User: A lone acidic residue, an aspartate, sits among the largely hydrophobic strands of a site on an outer membrane beta-barrel protein from Polaromonas. How does this 63-residue minibinder meet that surface?

Target: MKKVFLAGAIAAAFVAMPASAQWYIGGGVGSSSIRGVDGTVAPFTLTGGDSSKASVKIYGGYQITPNWGVEAQYSDLGNRDLAVRDATGALVGTGSLKASQYSVAGTGTLPLSSNFSLFGKLGISSNHGKVSSVGNSGTKTSPMIGIGVAYNFTPQLAVRFEYEDFGKFNDNNRVSGTAIRGDNYGISLKYAF

Starting binder: DHDHDHDQDQEQREKDKKIMLLFLKKAAKFMKKVEESGGDRDLNLKYMIEELESFLKEAPAIA

A model of the two together, with the target as the first chain:
């Protein structure tokens, strides 16, 4: 239902808007890091959740002025293999953690030269995690920030390098005693039209 | 000057396509390196910078 509505809104914007460089889409890859999963509750230790994995993202936005815009994004933050070991180091359990996020953010852009700019994002991220061993999943909405640089090859085409902090994926993790958090370093290609 | 505008638009689209394909090549290589890194955050960042530098060296010649 929401995916169909979002797709319809994007399609309507393309039909209704004049051809301009203010709309953009983009996509890229990165390395996501998750933390706050691993821990020890004697005699057991959970490992593998606090790791960095390849990520993929897509985003779209509207640059309202040269300095301000809005952006929506989806990221697949990867799948982490979990291991539970006893005090002797013997493997006694396994599982996986899949993570993803959707976000909506305001963007700010500071041109540093004709082709190079600094930008930032501030918004909200709906962070999703699923643990395969129990078939359990959860979603947490958190404030998010991003900061990055962009290089324009043409007025329409740019590469971005960006760091994003998505905040919390849950309220508290019983194993670690802290919230699960995630961030990402990424490169992407942006096309404005 | 109708034909002139068409030629410039087509030329620009072909350049953009080449840059996009180059980016996809670098992105795929980065993804493979990250999958092989064993979850090392610093190594993944190094790979990202290497592929970005490679992209930035090659892409301007296309544009």
């Amino acid at each position: 239902m929401k995916k169909v509505f979002l797709a319809g809104a994007i399609a309507a914007a393309f039909v209704a808007m004049p051809a301009s460089a203010q709309w953009y889409i983009g996509g890229g890859v990165g390395s996501s890091s998750i933390r706050g999963v691993d821990g020890t509750v004697a005699p057991f230790t959970l490992t593998g959740g606090d790791s960095s994995k390849a990520s993929v993202k897509i985003y779209g936005g509207y640059q309202i002025t040269p300095n301000w815009g809005v952006e929506a994004q989806y990221s697949d933050l990867g799948n982490r293999d979990l291991a539970v070991r006893d005090a002797t180091g013997a493997l006694v359990g396994t599982g996986s953690l899949k993570a993803s996020q959707y976000s909506v953010a305001g963007t700010g852009t500071l041109p540093l030269s004709s082709n190079f700019s600094l930008f930032g994002k501030l918004g909200i991220s709906s962070n999703h995690g699923k643990v395969s061993s129990v078939g359990n999943s959860g979603t947490k909405t958190s404030p998010m920030i991003g900061i990055g640089v962009a290089y324009n090859f043409t007025p329409q085409l740019a590469v971005r390098f960006e760091y994003e902090d998505f905040g919390k994926f849950n309220d508290n993790n019983r194993v670690s005693g802290t919230a699960i958090r995630g961030d990402n370093y990424g490169i992407s290609l942006k096309y404005a039209f | 000057d109708h034909d002139h505008d068409h030629d410039q638009d087509q030329e620009q689209r072909e350049k953009d396509k080449k840059i996009m394909l180059l980016f996809l090549k670098k992105a795929a290589k980065f993804m493979k390196k990250v999958e092989e890194s064993g979850g090392d955050r610093d190594l993944n960042l190094k790979y990202m910078i290497e592929e970005l530098e490679s992209f930035l060296k090659e892409a301007p010649a296309i544009a």

Expert: The structures and outcomes here are computed predictions, plausible but untested by experiment. Binder helix 1 lays F23, A27, F30 and M31 along target G28, V29 and G30. Helix 2 sets L45, M48, L52 and F55 against a patch that includes target F153, V159, F161, Y185 and I187, while binder R41 pairs with that aspartate, D183.

User: Binder F23 rests on target G28, I187, S188 and L189, and binder F55 on target F153, V159 and L189. Suppose someone swaps in F23W/F55E. Is that an upgrade for binding?

Expert: No, a large predicted downgrade, with no reliable placement on the target. Tryptophan may be too bulky, or glutamate too costly to bury against hydrophobic side chains. The starting design remains the current lead.

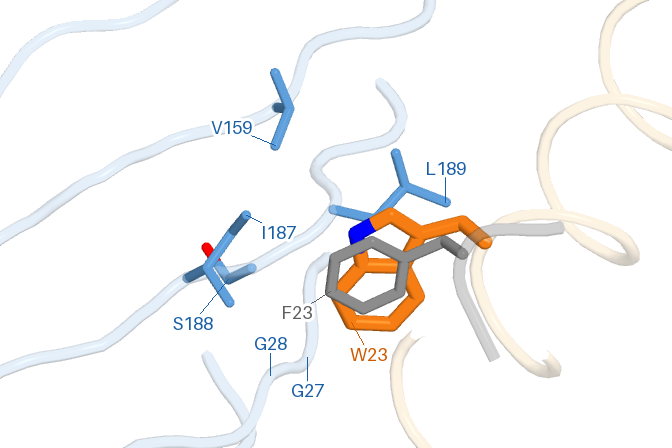
Binder F23W near target G27, G28, V159, I187, S188 and L189, with the old side chain gray, the new one orange and target residues blue. Throughout, dashed lines are the polar contacts of just the one model drawn; the text counts only contacts that most of the models share.

User: Binder P60, late in helix 2, touches target F153. What is the expected outcome of P60K?

Expert: Probably improved binding. K60 lies against target Y151, and binder A63 picks up target F153. Reaching the tyrosine may help, as may removing a proline, which lacks the backbone NH that helices use for hydrogen bonding. This mutant becomes the current lead.

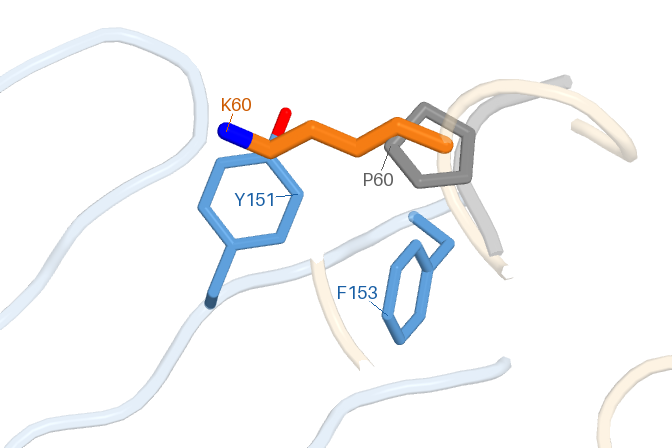
Binder P60K beside target Y151 and F153.

User: Binder K18, in helix 1, has no lasting target contact. Is the K18E mutant predicted to bind more strongly?

Expert: No, it appears comparable, and is not kept. E18 also stays off the target, which probably explains why the charge reversal is tolerated. Binder A63 leaves target F153 at no evident cost.

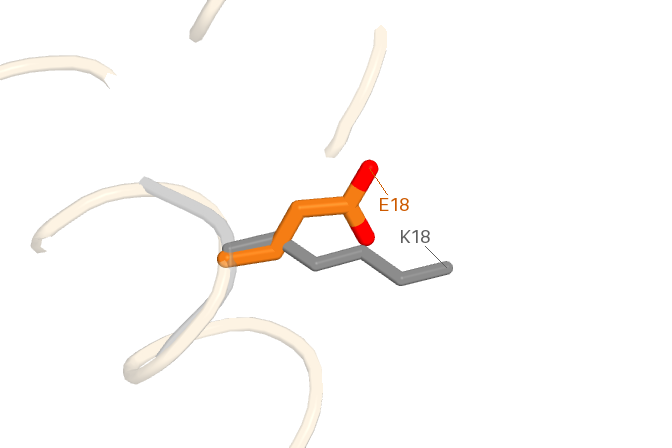
Binder K18E, with no target residue near enough to draw.

User: Binder R41 forms a salt bridge with target D183, hydrogen-bonds to S33 and leans on Y185. Would R41H help or hurt the interaction?

Expert: Hurt, by prediction. H41 hydrogen-bonds to target S31 and S52 and still touches S33 and Y185, but the salt bridge is gone. The shorter, mostly neutral histidine apparently cannot make up for that charge pair, so R41 stays.

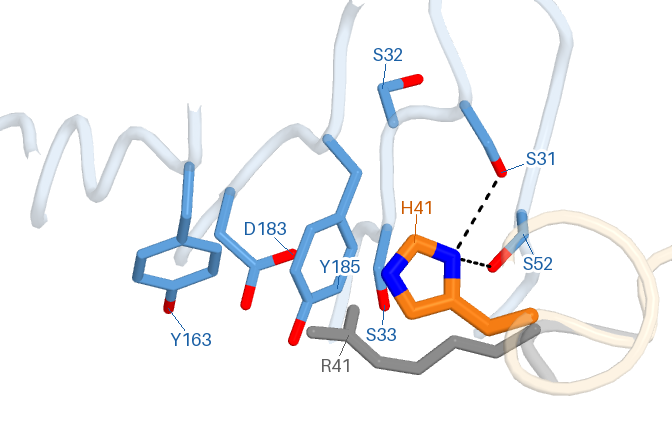
Binder R41H among target S31, S33, S52, D183 and Y185.

User: Binder R13 has no stable target contact, I19 meets target L157, and the binder's loop residue G39 grazes target S52. Would R13A/I19S/G39A be an upgrade?

Expert: No, a steep predicted downgrade, so it is dropped. S19 now touches target F153, and A39 target S51. Binder N44, L45 and F55 lose their packing against target S31, F161 and L189, respectively. Losing a hydrophobic side chain or a flexible loop glycine might shift the helices.

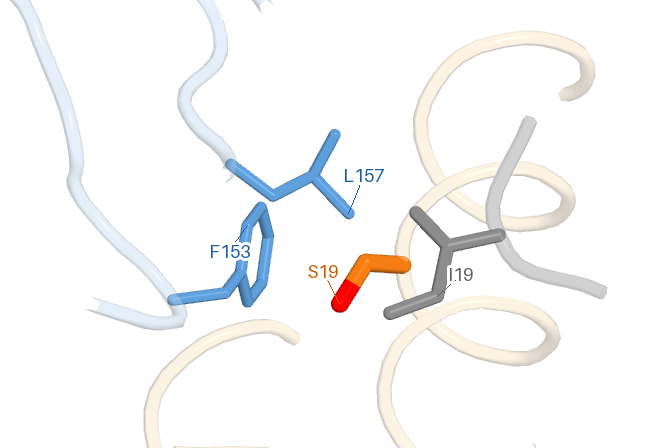
Binder I19S with target F153 and L157.

User: One turn from R41 and its salt bridge, binder L45 sits against target F161 and Y185. What is the expected outcome of R41F/L45M?

Expert: Probably greatly diminished binding, so neither is kept. Both new residues touch target Y185 and form backbone hydrogen bonds with it, and M45 retains target F161. Binder M48 loses target G30, and binder A63 loses target F153. Phenylalanine's inability to pair with target D183 is a plausible cause, though M45 may contribute.

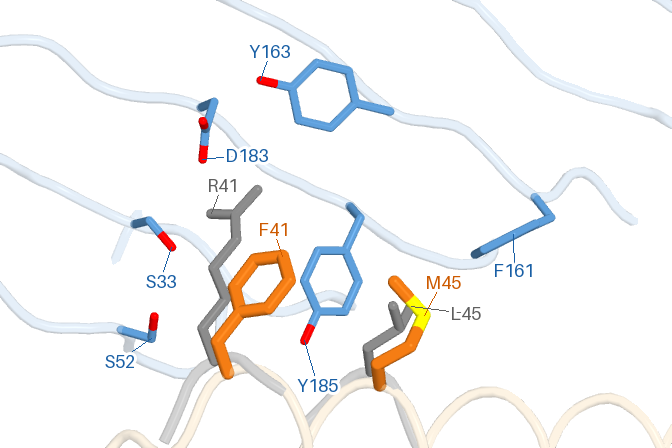
Binder R41F/L45M near target S33, F161, D183 and Y185.

User: Binder G39 only brushes target S52, whereas binder F55 covers target F153, V159 and L189. Is G39L/F55T predicted to bind more strongly?

Expert: No, it appears to bind far more weakly, and no convincing bound arrangement emerges. Threonine may be too small and polar for that patch, or leucine may strain the loop. The current lead stands.

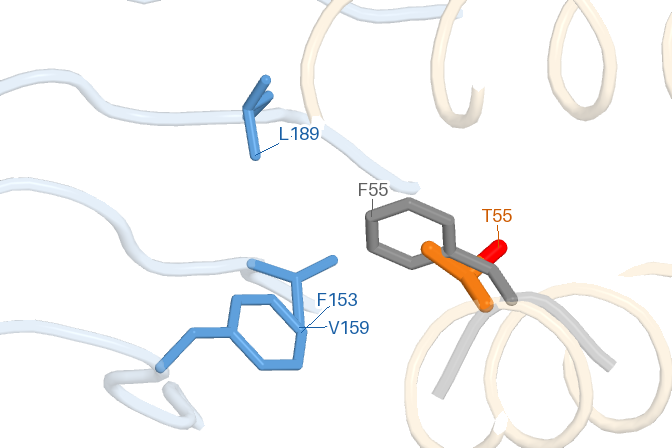
Binder F55T facing target F153, V159 and L189.

User: Would R13E/R41K/L45V help or hurt? Binder R13 is free of the target, R41 engages target S33, D183 and Y185, and binder L45 meets target F161 and Y185.

Expert: Neither, really, in the predictions, so the current lead is unchanged. E13 remains free, and V45 touches only target Y185. K41 gives up the hydrogen bond to target S33 but keeps Y185 and the D183 salt bridge. Set beside histidine and phenylalanine, lysine suggests that positive charge is what matters here.

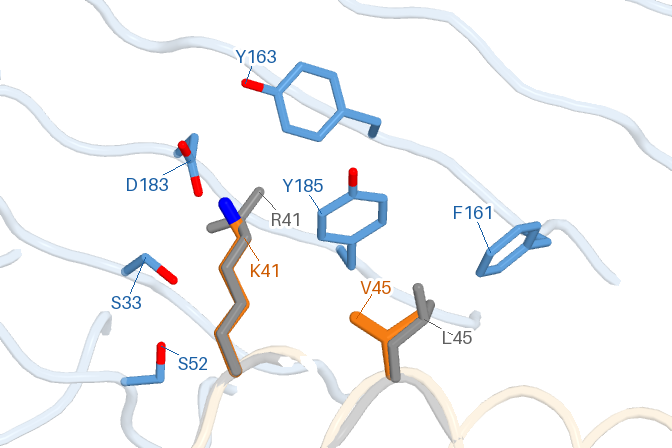
Binder R41K/L45V near target S33, F161, D183 and Y185.

User: Binder F30 covers target V29 and G30. Binder M48 spans target G30, F161, Y185, G186 and I187, and binder L52 meets target V159, F161 and I187. Suppose F30E/M48A/L52A goes in. Is that an upgrade?

Expert: No, a severe predicted downgrade, without a dependable docking position, and it is discarded. Target glycines have no side chains, leaving low spots that large binder residues can fill. These substitutions probably strip away that cover while adding a charge, though their shares cannot be separated.

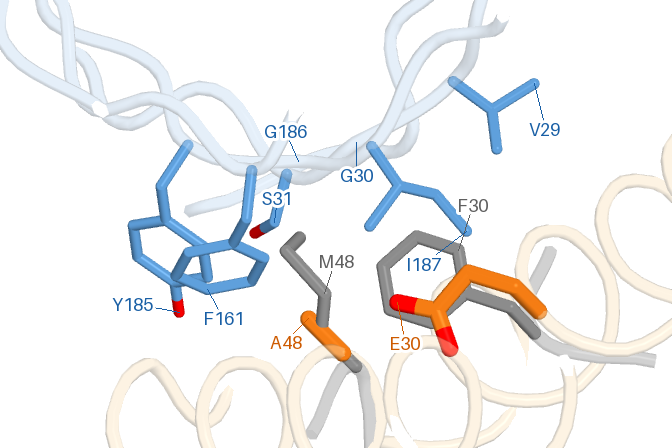
Binder F30E/M48A over target V29, G30, F161, Y185, G186 and I187.

User: Binder F23 lies over target G28 and its neighbors, binder A27 touches target V29, and binder M31 reaches target V29, A54 and V56. What is the expected outcome of F23L/A27F/M31K?

Expert: Probably much diminished binding, and none is retained. The complex is too uncertain to assign contacts. A lost ring at 23, crowding at 27 and a charge beside the target's valines are all possible causes.

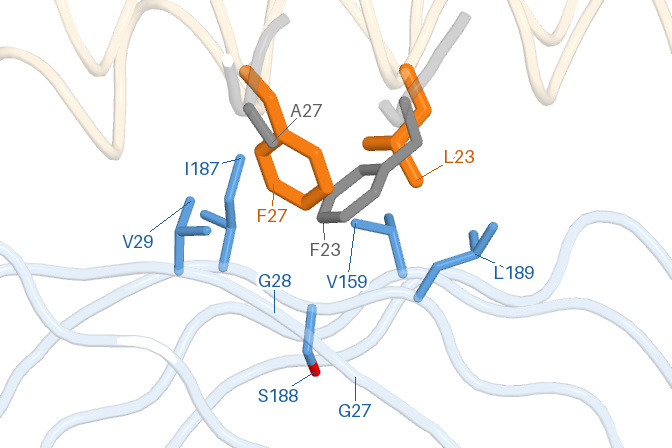
Binder F23L/A27F near target G28, V29, I187, S188 and L189.

User: F23L/R41Q replaces the binder's ring over target G28 and its partner for target D183. Is this mutant predicted to bind more strongly?

Expert: No, it appears to bind much more weakly and finds no clear seat on the barrel. Glutamine cannot form a salt bridge, and leucine may cover the glycine less well than a flat ring. Either could matter, and both original residues stay.

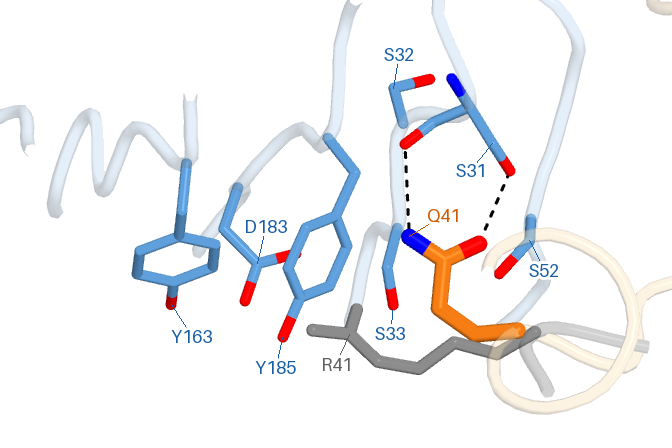
Binder R41Q among target S31, S33, S52, D183 and Y185.

User: Binder K60 rests against target Y151. Would K60V help or hurt?

Expert: Neither, really, as modelled, so K60 stays. V60 touches target Y151 and F153, while binder A63 lets go of F153. The earlier gain therefore seems to owe more to reaching Y151 or removing proline than to lysine's charge.

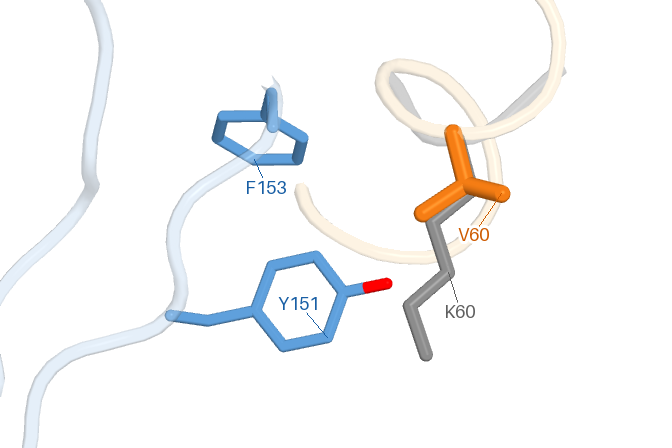
Binder K60V beside target Y151 and F153.

User: Binder D16 touches target L157, binder K18 has no regular partner, and binder M31 meets target V29, A54 and V56. Would swapping in D16Y/K18E/M31L be an upgrade?

Expert: Yes, a predicted upgrade, and all three enter the current lead. Y16 hydrogen-bonds to target T154 and Q156 and nestles against them, L157 and Y191. E18 stays off the interface, and L31 keeps only target V29. Tyrosine is the likeliest contributor, since its ring and hydroxyl suit a mixed nonpolar and polar patch, but it is not tested alone.

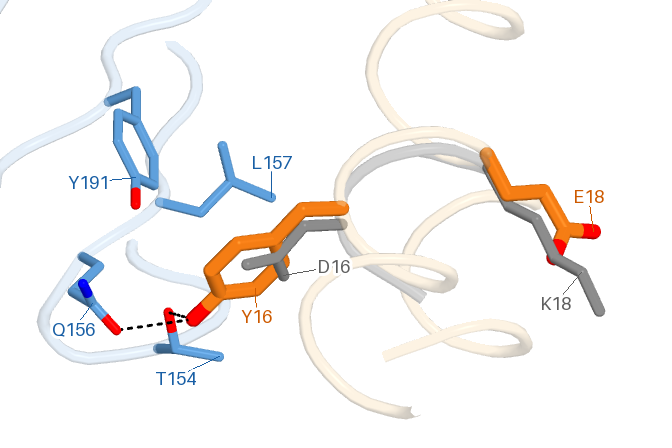
Binder D16Y/K18E with target T154, Q156, L157 and Y191.

User: Binder M20 now lies on target L189 and Y191, and binder K60 on target Y151. What is the expected outcome of M20A/K60I?

Expert: Probably improved binding, and both join the current lead. A20 just skims target L189, I60 contacts target Y151 and F153, and binder Y16 loses its hydrogen bond to target Q156. Isoleucine may suit those aromatic rings, but valine reaches them too without a gain, so the contacts do not fully explain this result.

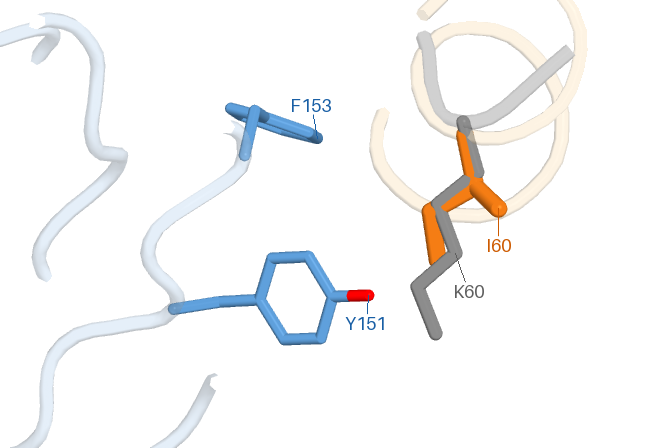
Binder K60I beside target Y151 and F153.

User: Binder A27 and L31 both touch target V29, and binder L56 meets target Y151, F153 and V159. Is A27V/L31T/L56I predicted to bind more strongly?

Expert: No, it appears to bind more weakly and is set aside. V27 and I56 keep the same partners, while T31 only grazes target V29 and A54. All three new residues branch at the beta carbon, which tends to suit helices less well and may contribute.

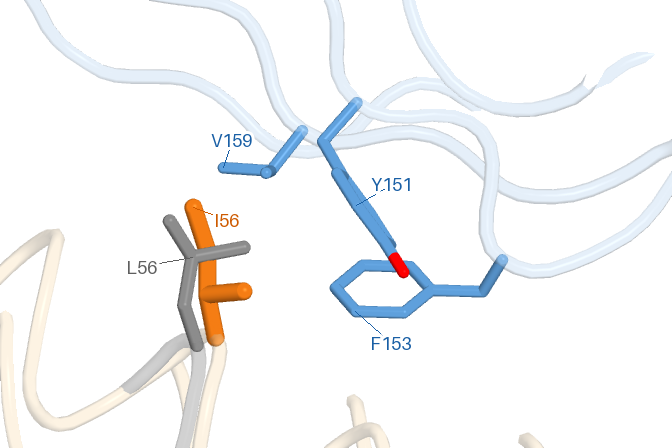
Binder L56I with target Y151, F153 and V159.

User: Binder M48 stretches from target G30 across F161, Y185, G186 and I187, and binder L52 sits on target V159, F161 and I187. Would M48T/L52M help or hurt?

Expert: Hurt, according to the prediction, so the current lead holds. M52 keeps leucine's partners, but T48 retains only target F161 and G186. Binder L45 and L56 also lose target F161 and V159, respectively. Threonine is probably too short to span the strands, although M52 may share the blame.

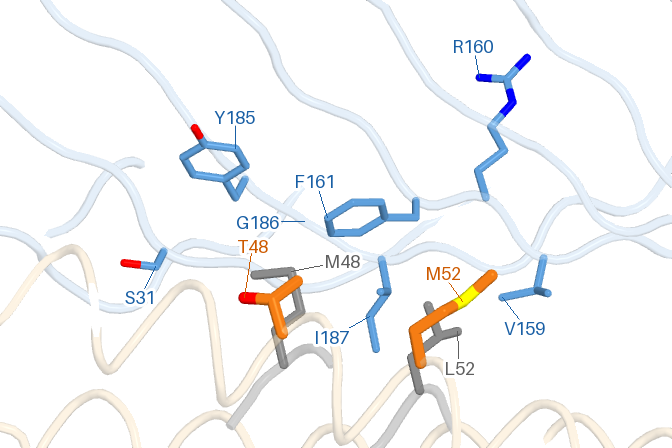
Binder M48T/L52M over target V159, F161, Y185, G186 and I187.

User: Suppose R41T/M48Q replaces the binder's salt bridge to target D183 and its methionine over target G30 and G186. Is that an upgrade?

Expert: No, a major predicted downgrade, with no trustworthy bound structure, and neither is adopted. Threonine lacks the charge, while glutamine, though close to methionine in length, would bring a polar amide to a greasy surface. Both plausibly carry a cost.

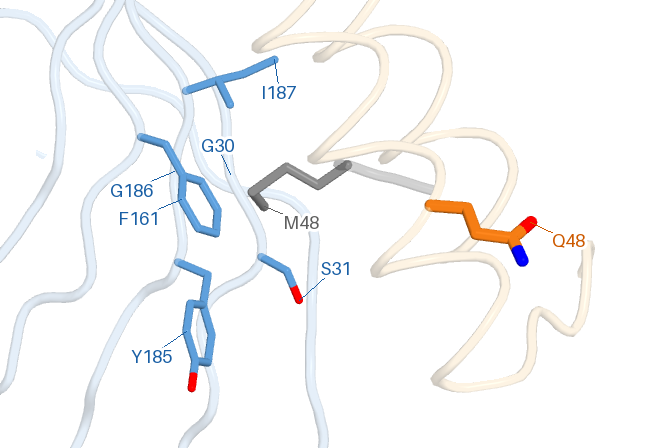
Binder M48Q, laid onto the earlier design's pose, near target G30, F161, Y185, G186 and I187.

User: Binder L56 contacts target Y151, F153 and V159. What is the expected outcome of L56I alone?

Expert: Probably diminished binding, so L56 stays. I56 touches the same residues, so the contacts offer no explanation, but its branching may fit the surface or the helix less well. This substitution could account for some or all of the loss with A27V/L31T/L56I.

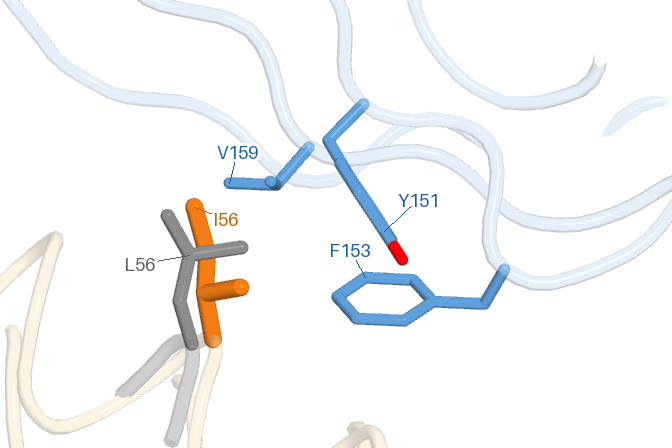
Binder L56I facing target Y151, F153 and V159.

User: Which design comes out best overall?

Expert: The one carrying D16Y/K18E/M20A/M31L/P60I, which is predicted to bind far better than the start, with a confidently modelled interface.

Final binder: DHDHDHDQDQEQREKYKEIALLFLKKAAKFLKKVEESGGDRDLNLKYMIEELESFLKEAIAIA

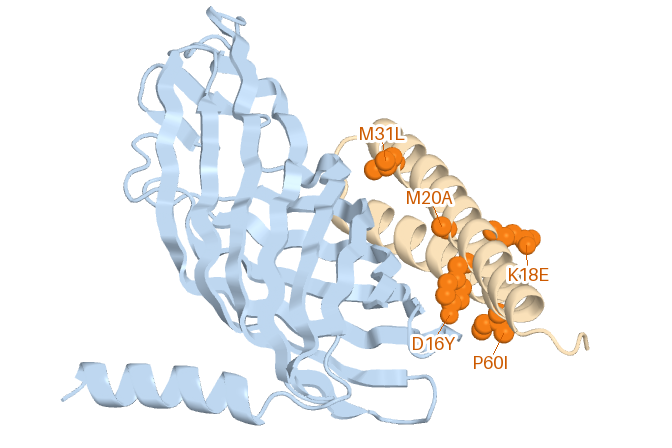
The whole final complex, with the target pale blue, the binder pale orange and side chains that differ from the start as orange spheres.

User: What does this target want from a binder?

Expert: The predictions favor broad hydrophobic cover across the strands. Binder F23, F30 and M48 lie over the target's glycines, while binder L52, F55 and L56 meet its aromatic and aliphatic side chains. Most of that evidence comes from combined substitutions, so it supports the group more firmly than any one member.

Around that core, they favor a long, positive side chain at binder position 41, arginine or apparently lysine, to pair with target D183. They also favor a residue at 60 that reaches target Y151, and probably tyrosine at 16 beside target T154 and L157. Binder position 18 accepts either charge, and 20 can be small.

They argue against removing the charge at 41, shrinking the core residues or making them polar, keeping proline at 60, and putting isoleucine in place of leucine at 56.